Interviewer: The target is a Knr4/Smi1-like domain-containing protein from Bacillales, or possibly one domain of it.

Target sequence: MITKELIIDFINKHANPHDFTGGINEEKIKKIEEDLQTSLPESYKWFLRNYGSGGSFGVEILGHGLVSPEVVEFTKDYRELYNLPNHIVVVVEVDAFAYCLDTQKMDDGECPVVTWVYQSGYDHQKASNFLEFLWEYLNQAKEDWYEEE

Starting minibinder: REEIAKRILKRLLERLYPDERYREVIERYVGIDPLDPENRKEYERLRGRLNANLKFRYLLAYFRRAAPFFIAGKISEETLEEVAEEIVEAAQ

Co-folded model of the target and the binder:
């Protein structure tokens, strides 16, 4: 089971200055949910509250940056461009596909993270929830980072 | 349209990363098909290396937002080139 403490310890050990843009308050989180017209899982809201956006090892989790909520901007762009359903929220963008929260499958305040291919839609479940996704994604990026050295 | 976007992106990345160490990373990144499942791990790894520069990571996000609109025909090639030029100017 992936806990917030595991993520916090990982980030404290490995993060460089400016890897994360910084947490946001509850009013901004509520605004994000209103703008997206869907509810967010508790673990992703925890990430917004404590980190905002970003990641170590080249990871770029979409959230709320220094100026604007990129999670809203990219998600709305994809709704316009690719007819992304309103219950799909883009949290990682990788040019041809994205990792997204599937908020229609909310259960006990959490929902799965799925792979969404822009031209064909839903591809597969990437993780059972956002904490599991974040842990696996950061660790994979760390391994890739040091293998290149 | 996709090929044009890749060409503009390649030139943008070469201007941000003029060091020869990045030349192969850039050529591989723009040249492989990210929709091919066999390429996904390598594509993400190459993306991560290009995101390692914190300043360029945030600047490149503007291009990544604009390029899909160009590919969809909603903005012009000139507009996408202007986005790339503004990124280069901001990076200096």
């Amino acid at each position: 089971m992936i806990t917030k403490e595991l993520i916090i310890d990982f980030i404290n050990k490995h993060a460089n200055p400016h890897d994360f843009t910084g947490g946001i308050n509850e009013e901004k989180i509520k605004k994000i949910e209103e703008d997206l017209q869907t509810s967010l899982p508790e673990s992703y809201k925890w990430f917004l509250r404590n980190y905002g956006s970003g990641g170590s090892f080249g990871v770029e989790i979409l959230g709320h940056g220094l100026v604007s909520p990129e999670v809203v901007e990219f998600t709305k762009d994809y709704r316009e461009l690719y007819n992304l359903p309103n219950h799909i929220v883009v949290v990682v963008e990788v040019d041809a596909f994205a990792y997204c929260l599937d908020t229609q499958k909310m259960d006990d305040g959490e929902c799965p993270v799925v792979t969404w291919v822009y031209q064909s839609g839903y591809d597969h479940q990437k993780a059972s929830n956002f904490l599991e996704f974040l842990w696996e994604y950061l660790n994979q990026a760390k391994e890739d980072w040091y293998e290149e050295e | 349209r996709e090929e044009i976007a890749k060409r503009i992106l390649k030139r943008l990345l070469e201007r941000l990363y003029p060091d020869e160490r990045y030349r192969e990373v850039i050529e591989r990144y723009v040249g492989i098909d990210p929709l091919d499942p066999e390429n996904r791990k390598e594509y993400e790894r190459l993306r991560g290396r290009l995101n390692a520069n914190l300043k360029f990571r945030y600047l490149l996000a503007y291009f990544r937002r604009a390029a899909p609109f160009f590919i969809a025909g909603k903005i012009s090639e000139e507009t996408l080139e202007e986005v790339a030029e503004e990124i280069v100017e901001a990076a200096q």

How does the binder sit?

Designer: Mainly on its third and fourth helices. Helix 3 runs past target V94, F97 and W145, while helix 4 offers arginines to target E60, E73, D77 and E93. Every structure and outcome here is a computational prediction, not a measurement.

Interviewer: Taking mutations as the binder's and their contacts as the target's, what does K41R+R45K+R65I do?

Designer: On helix 3, K41 grazes D144 and R45 pairs with E148; on helix 4, R65 bridges E73 and D77. The mutant is predicted to diminish binding. R41 and K45 find D144 and E147, but I65 has no steady partner and the binder shifts. Losing the charge at 65 may be responsible.

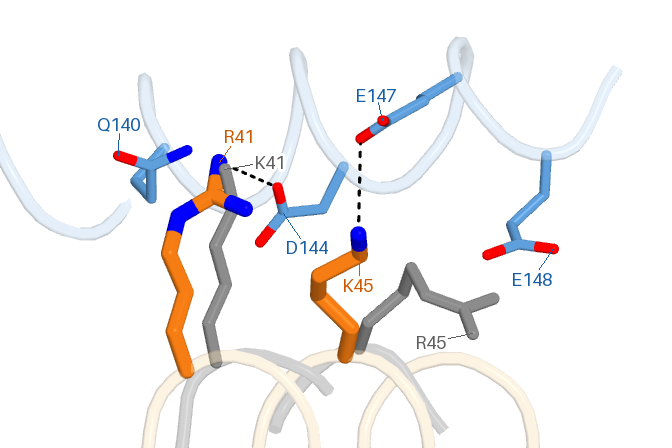
R45K and K41R near target D144, E147 and E148, with old side chains gray, new ones orange and target residues blue. Dashes in these pictures mark polar contacts in a single prediction; the text follows the consensus of the predictions, so the two can differ.

Interviewer: And Y43W+G48L+Y58L?

Designer: Y43 hydrogen-bonds to D95, G48 sits loosely by G58, and Y58 bonds to the H18 backbone. The calculation strongly disfavors this mutant. L48 packs against G58, V59 and A141, but both tyrosine hydrogen bonds disappear, which may outweigh that.

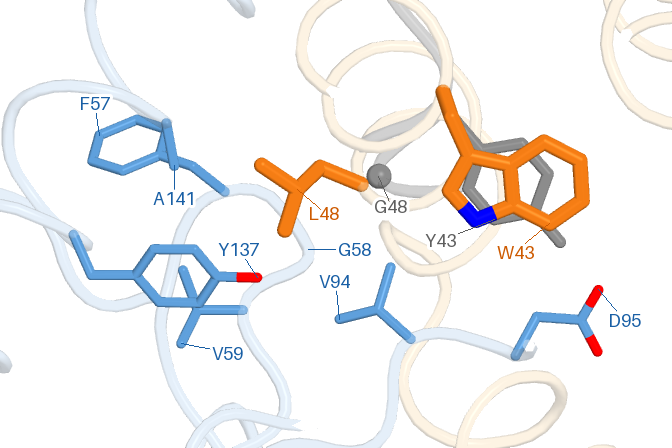
G48L and Y43W beside target G58, V59, V94 and D95.

Interviewer: What about R47E+R57T+R64Q?

Designer: R47 pairs with E93 and D95, R64 with E60 and E93, and R57 bonds to the backbone of D19, G55 and V59. Predicted binding falls sharply, and no reliable arrangement emerges. Stripping positive charge opposite an acidic surface is the likely cause.

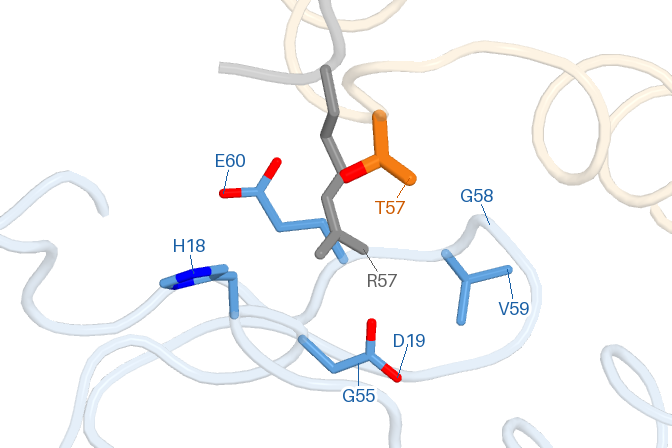
R57T near target D19, G55, V59 and E60.

Interviewer: How does E2R+R45K+G48Q fare?

Designer: E2, on helix 1, has no steady partner, R45 pairs with E148, and G48 hardly reaches the target. This mutant is predicted to boost binding and becomes the best design so far. K45 pairs with E147, while Q48 rests against W145 and bonds to the F57 and A141 backbones. A polar side chain filling that gap plausibly helps, though its effect isn't isolated.

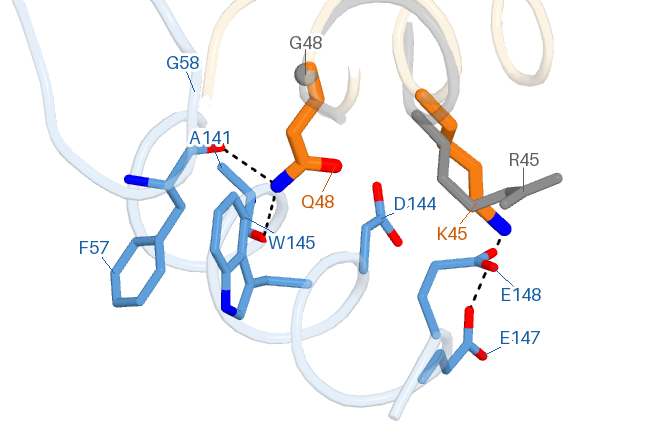
G48Q and R45K with target F57, A141, W145 and E147.

Interviewer: Building on that, F56Y+A61Q+I87V?

Designer: F56 and I87 make no lasting contact; A61, on helix 4, brushes F74. The calculation favors the mutant, so all three mutations carry forward. Q61 packs against F74 and hydrogen-bonds to E60, as binder N51 now does too. Those bonds are the most visible explanation.

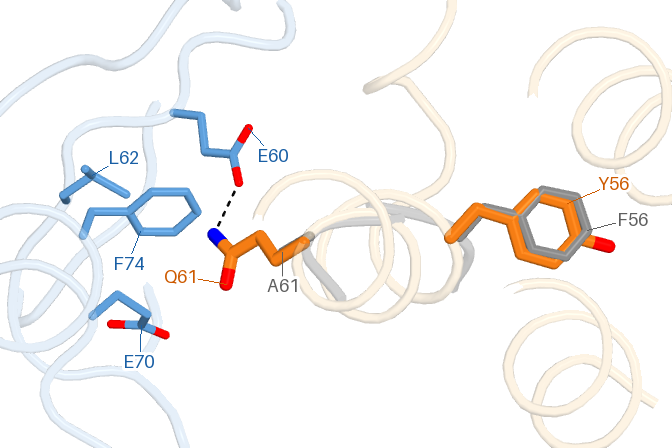
A61Q and F56Y with target E60, E70 and F74.

Interviewer: Then Y43M+N51L+A52L?

Designer: Y43 bonds to D95, N51 to E60 and the G58 backbone, and A52 touches W145. Against the best design so far, binding is predicted to diminish. All three replacements still pack, but the hydrogen bonds vanish, suggesting that nonpolar contact alone is a poor substitute.

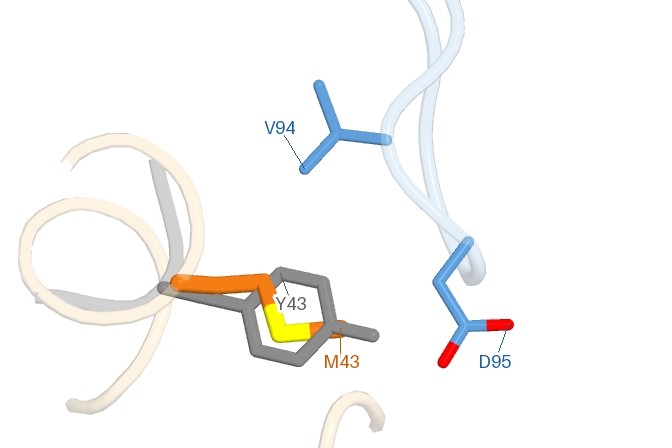
Y43M beside target V94 and D95.

Interviewer: What happens with P34L+R57Q+I71P?

Designer: P34, in a loop, leans on A96, R57 holds the D19 and V59 backbones, and I71 skims Y118. The mutant is heavily disfavored, and the model cannot place it with confidence. Glutamine may lack arginine's reach, and proline could disrupt helix 4.

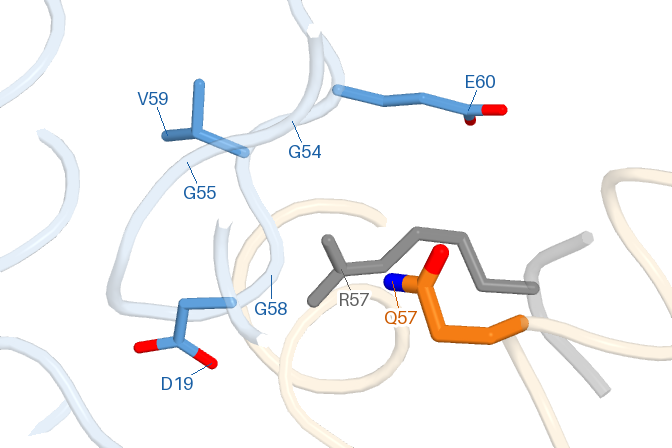
R57Q, laid onto the earlier design's pose, near target D19, V59 and E60.

Interviewer: And R2E+Y43H+Q61R?

Designer: R2 by now bonds to Y118, Y43 to D95, and Q61 to E60. Predicted binding is essentially unchanged, so the mutations aren't kept. E2 loses contact, H43 preserves the D95 bond, and R61 bridges E60 and E70. Gains and losses may cancel.

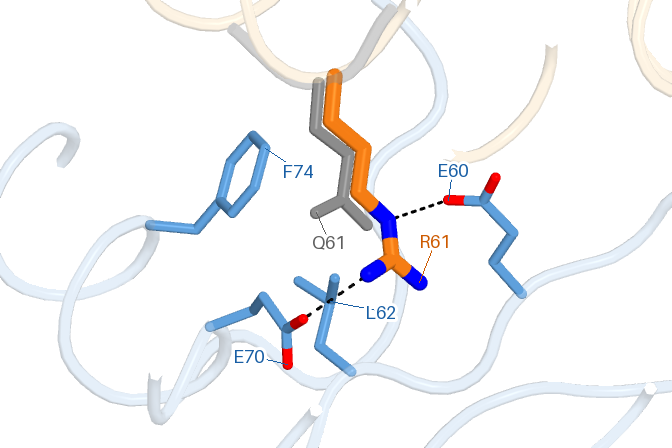
Q61R among target E60, E70 and F74.

Interviewer: What of E44Y+R49I+R64N?

Designer: On helix 3, E44 bonds to Y99 and Y137, and R49 lies against E148; R64 pairs with E60. This is predicted to diminish binding greatly. The binder shifts, Y44 retains only Y137, and I49 and N64 lose touch. Several polar anchors probably fail together.

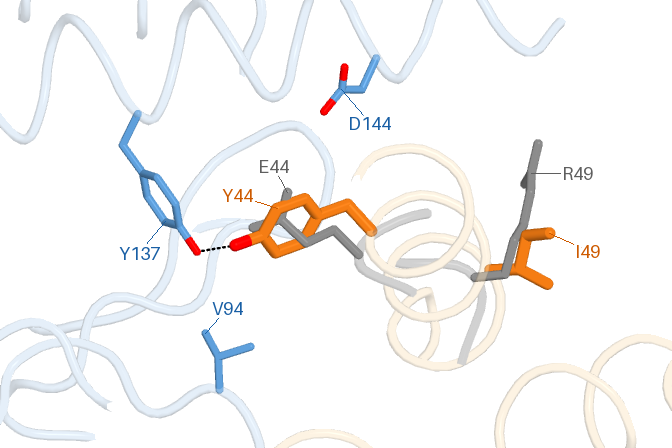
E44Y and R49I near target V94, Y137 and D144, with the old binder laid onto the new pose.

Interviewer: How about R47N+Q48W+Y58T?

Designer: R47 pairs with E60, E93 and D95, Q48 bonds to the F57 and A141 backbones, and Y58 now only grazes E70. The calculation sees little difference, and the best design so far stands. N47 gives up the salt bridges and T58 has no partner, but W48 spreads from G58 to D144 and bonds to Y137, perhaps compensating.

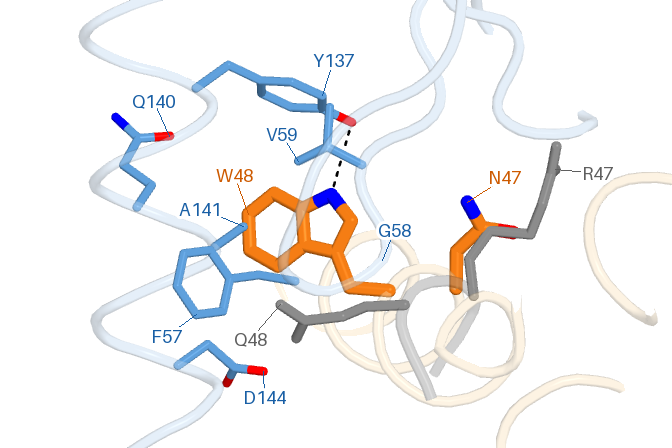
Q48W and R47N with target G58, Y137, A141 and D144.

Interviewer: And R2H+Y58F+I71K?

Designer: R2 bonds to Y118, while Y58 and I71 scarcely meet the target. Binding is predicted to drop steeply. H2 and F58 have no steady partners, and K71 only brushes D95. Earlier mutants shed the contacts at 2 and 58 without penalty, so contacts explain this poorly.

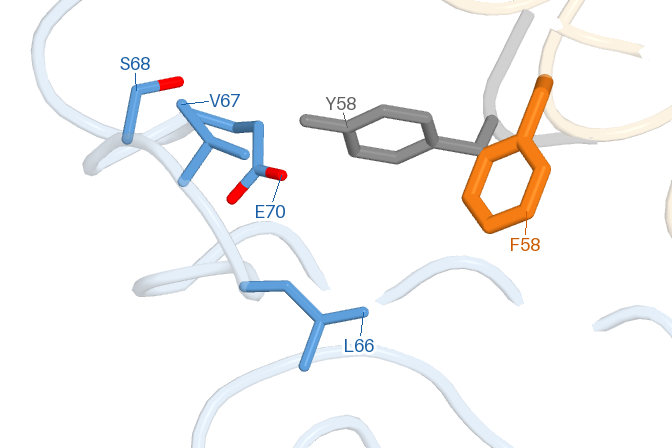
Y58F near target L66, V67 and E70.

Interviewer: What does Q48R+Q61R+F69K give?

Designer: Q48 bonds to the F57 and A141 backbones, Q61 to E60, and F69, on helix 4, packs against D77, E80 and L81. The calculation disfavors it. Every replacement forms a salt bridge: R48 with D144, R61 with E60 and E70, K69 with D77. Apparently these don't repay the lost backbone bonds and aromatic packing.

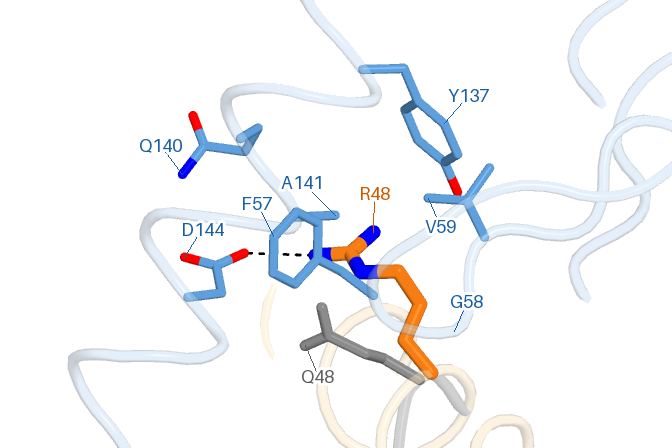
Q48R near target F57, A141 and D144.

Interviewer: And R21E+E24D+F63Y?

Designer: R21 and E24 on helix 2, and F63 on helix 4, have no steady target contact. The mutant is predicted to boost binding, making it the best design so far. The new residues stay off the target too. Elsewhere, binder R2 trades Y118 for a salt bridge with D95, so any benefit seems indirect.

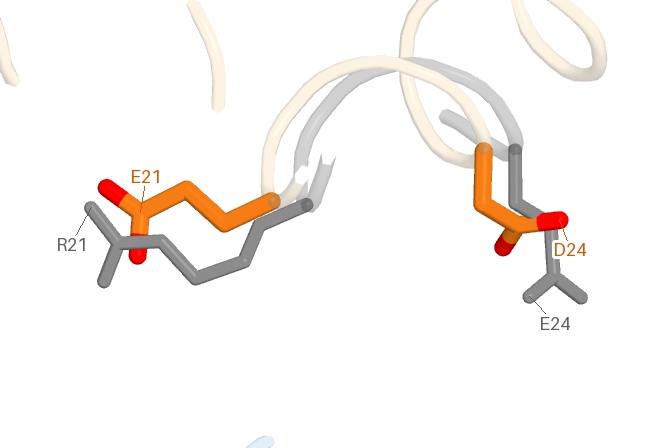
R21E and E24D, with no target residue close enough to draw.

Interviewer: From there, E44K+R57L+R64K?

Designer: E44 bonds to Y99 and Y137, R57 to the D19, G55 and V59 backbones, and R64 bridges E60 and E93. The mutant is strongly disfavored. K44 turns to D144, K64 to D95, and L57 merely rests on E60. The original hydrogen-bond networks seem hard to replace.

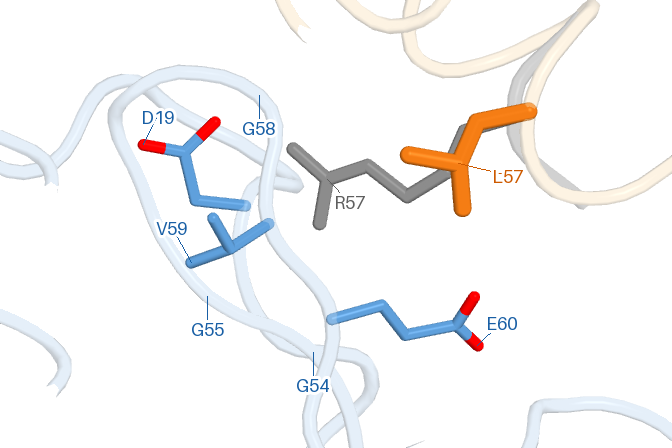
R57L near target D19, G55, V59 and E60.

Interviewer: What about E44S+L54F+R65Y?

Designer: E44 sits among V94, F97, Y99 and Y137, L54 touches H18, and R65 bridges E73 and D77. A large loss of binding is predicted. F54 still meets H18, and Y65 bonds to D77 without the charge. S44 leaves the tyrosines, probably being too short.

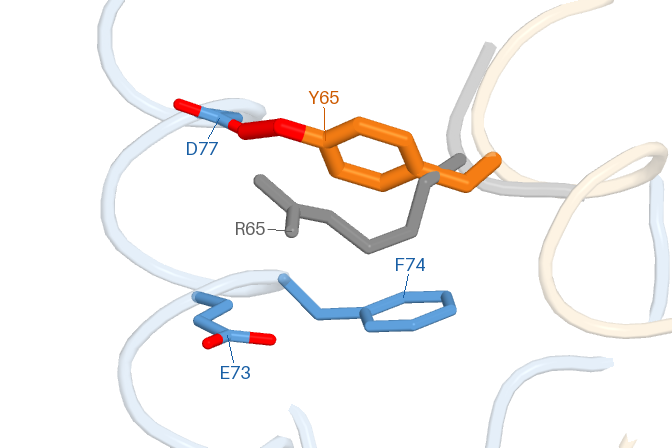
R65Y beside target E73, F74 and D77.

Interviewer: And Q48I+R49K+R64L?

Designer: Q48 now bonds to Y137, R49 holds E148 and the W145 backbone, and R64 bridges E60 and E93. This is expected to diminish binding markedly. I48 packs without hydrogen bonding, K49 keeps only E148, and L64 hardly reaches E93. Lost polar contacts are again the likely cost.

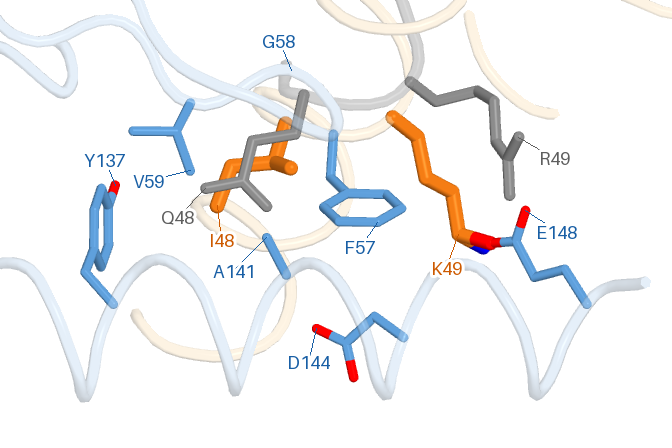
Q48I and R49K with target G58, Y137 and E148.

Interviewer: How does E44V+R49A+R57L do?

Designer: E44 engages Y99 and Y137, R49 engages W145 and E148, and R57 bonds to the backbone of D19, G55 and V59. The calculation disfavors it by a wide margin. V44 touches only V94, while A49 and L57 barely reach the target. Shorter, nonpolar side chains presumably leave those polar partners unmet.

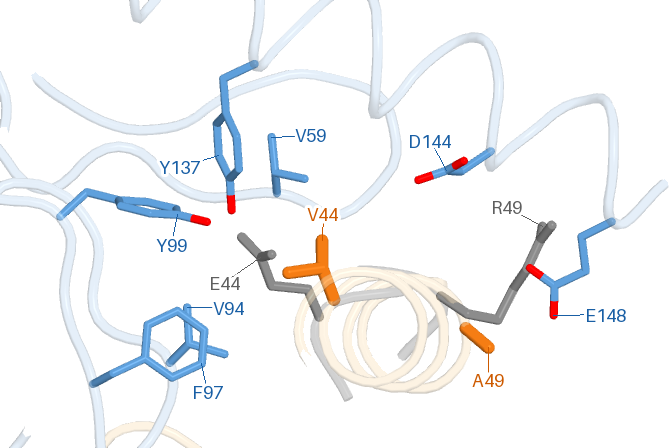
E44V and R49A near target V94, Y99, Y137 and E148.

Interviewer: And R47D+Q48N+N51W?

Designer: R47 pairs with E93, Q48 bonds to Y137, and N51 to E60 and the G58 backbone. Predicted binding is greatly diminished. D47 and N48 only pack, and W51 finds no steady partner. Aspartate may be repelled by nearby acids, and tryptophan may not fit.

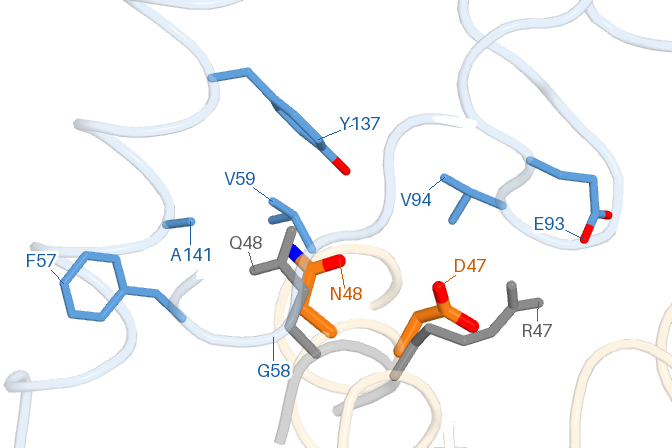
Q48N and R47D near target G58, E93, V94 and Y137.

Interviewer: Which design comes out best overall?

Designer: The one carrying E2R+R21E+E24D+R45K+G48Q+F56Y+A61Q+F63Y+I87V. It is predicted to bind far better than the start, with a confidently modelled interface.

Final sequence: RREIAKRILKRLLERLYPDEEYRDVIERYVGIDPLDPENRKEYEKLRQRLNANLKYRYLLQYYRRAAPFFIAGKISEETLEEVAEEVVEAAQ

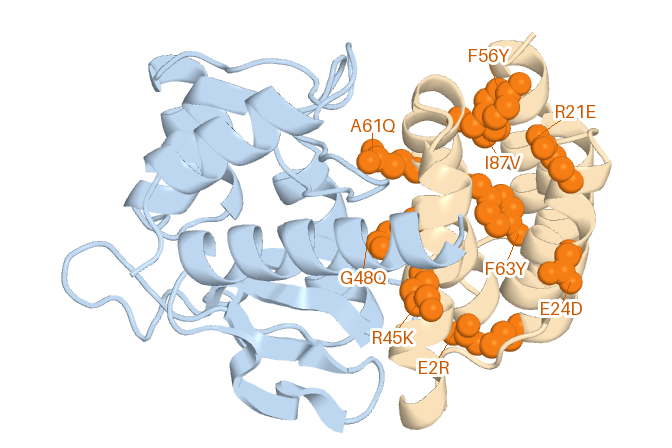
The final complex, with the target pale blue, the binder pale orange and changed side chains as orange spheres.

Interviewer: So what does this target want from a binder?

Designer: The predictions favor long, hydrogen-bonding side chains on helices 3 and 4. Binder R57 reaches the target's backbone, while R49, R64 and R65 meet its acids. Binder E44 suits the target's Y99 and Y137, and N51 suits its G58 and E60. Binder positions 43 and 48 do best with hydrogen-bond donors, such as tyrosine and glutamine respectively; 61 takes glutamine or perhaps arginine, and F69 supplies packing against target L81.

The calculations argue against swapping these polar anchors for shorter or nonpolar residues, placing an acid at 47, or adding positive charge indiscriminately. Because the mutations come in groups, each single-position preference remains an inference.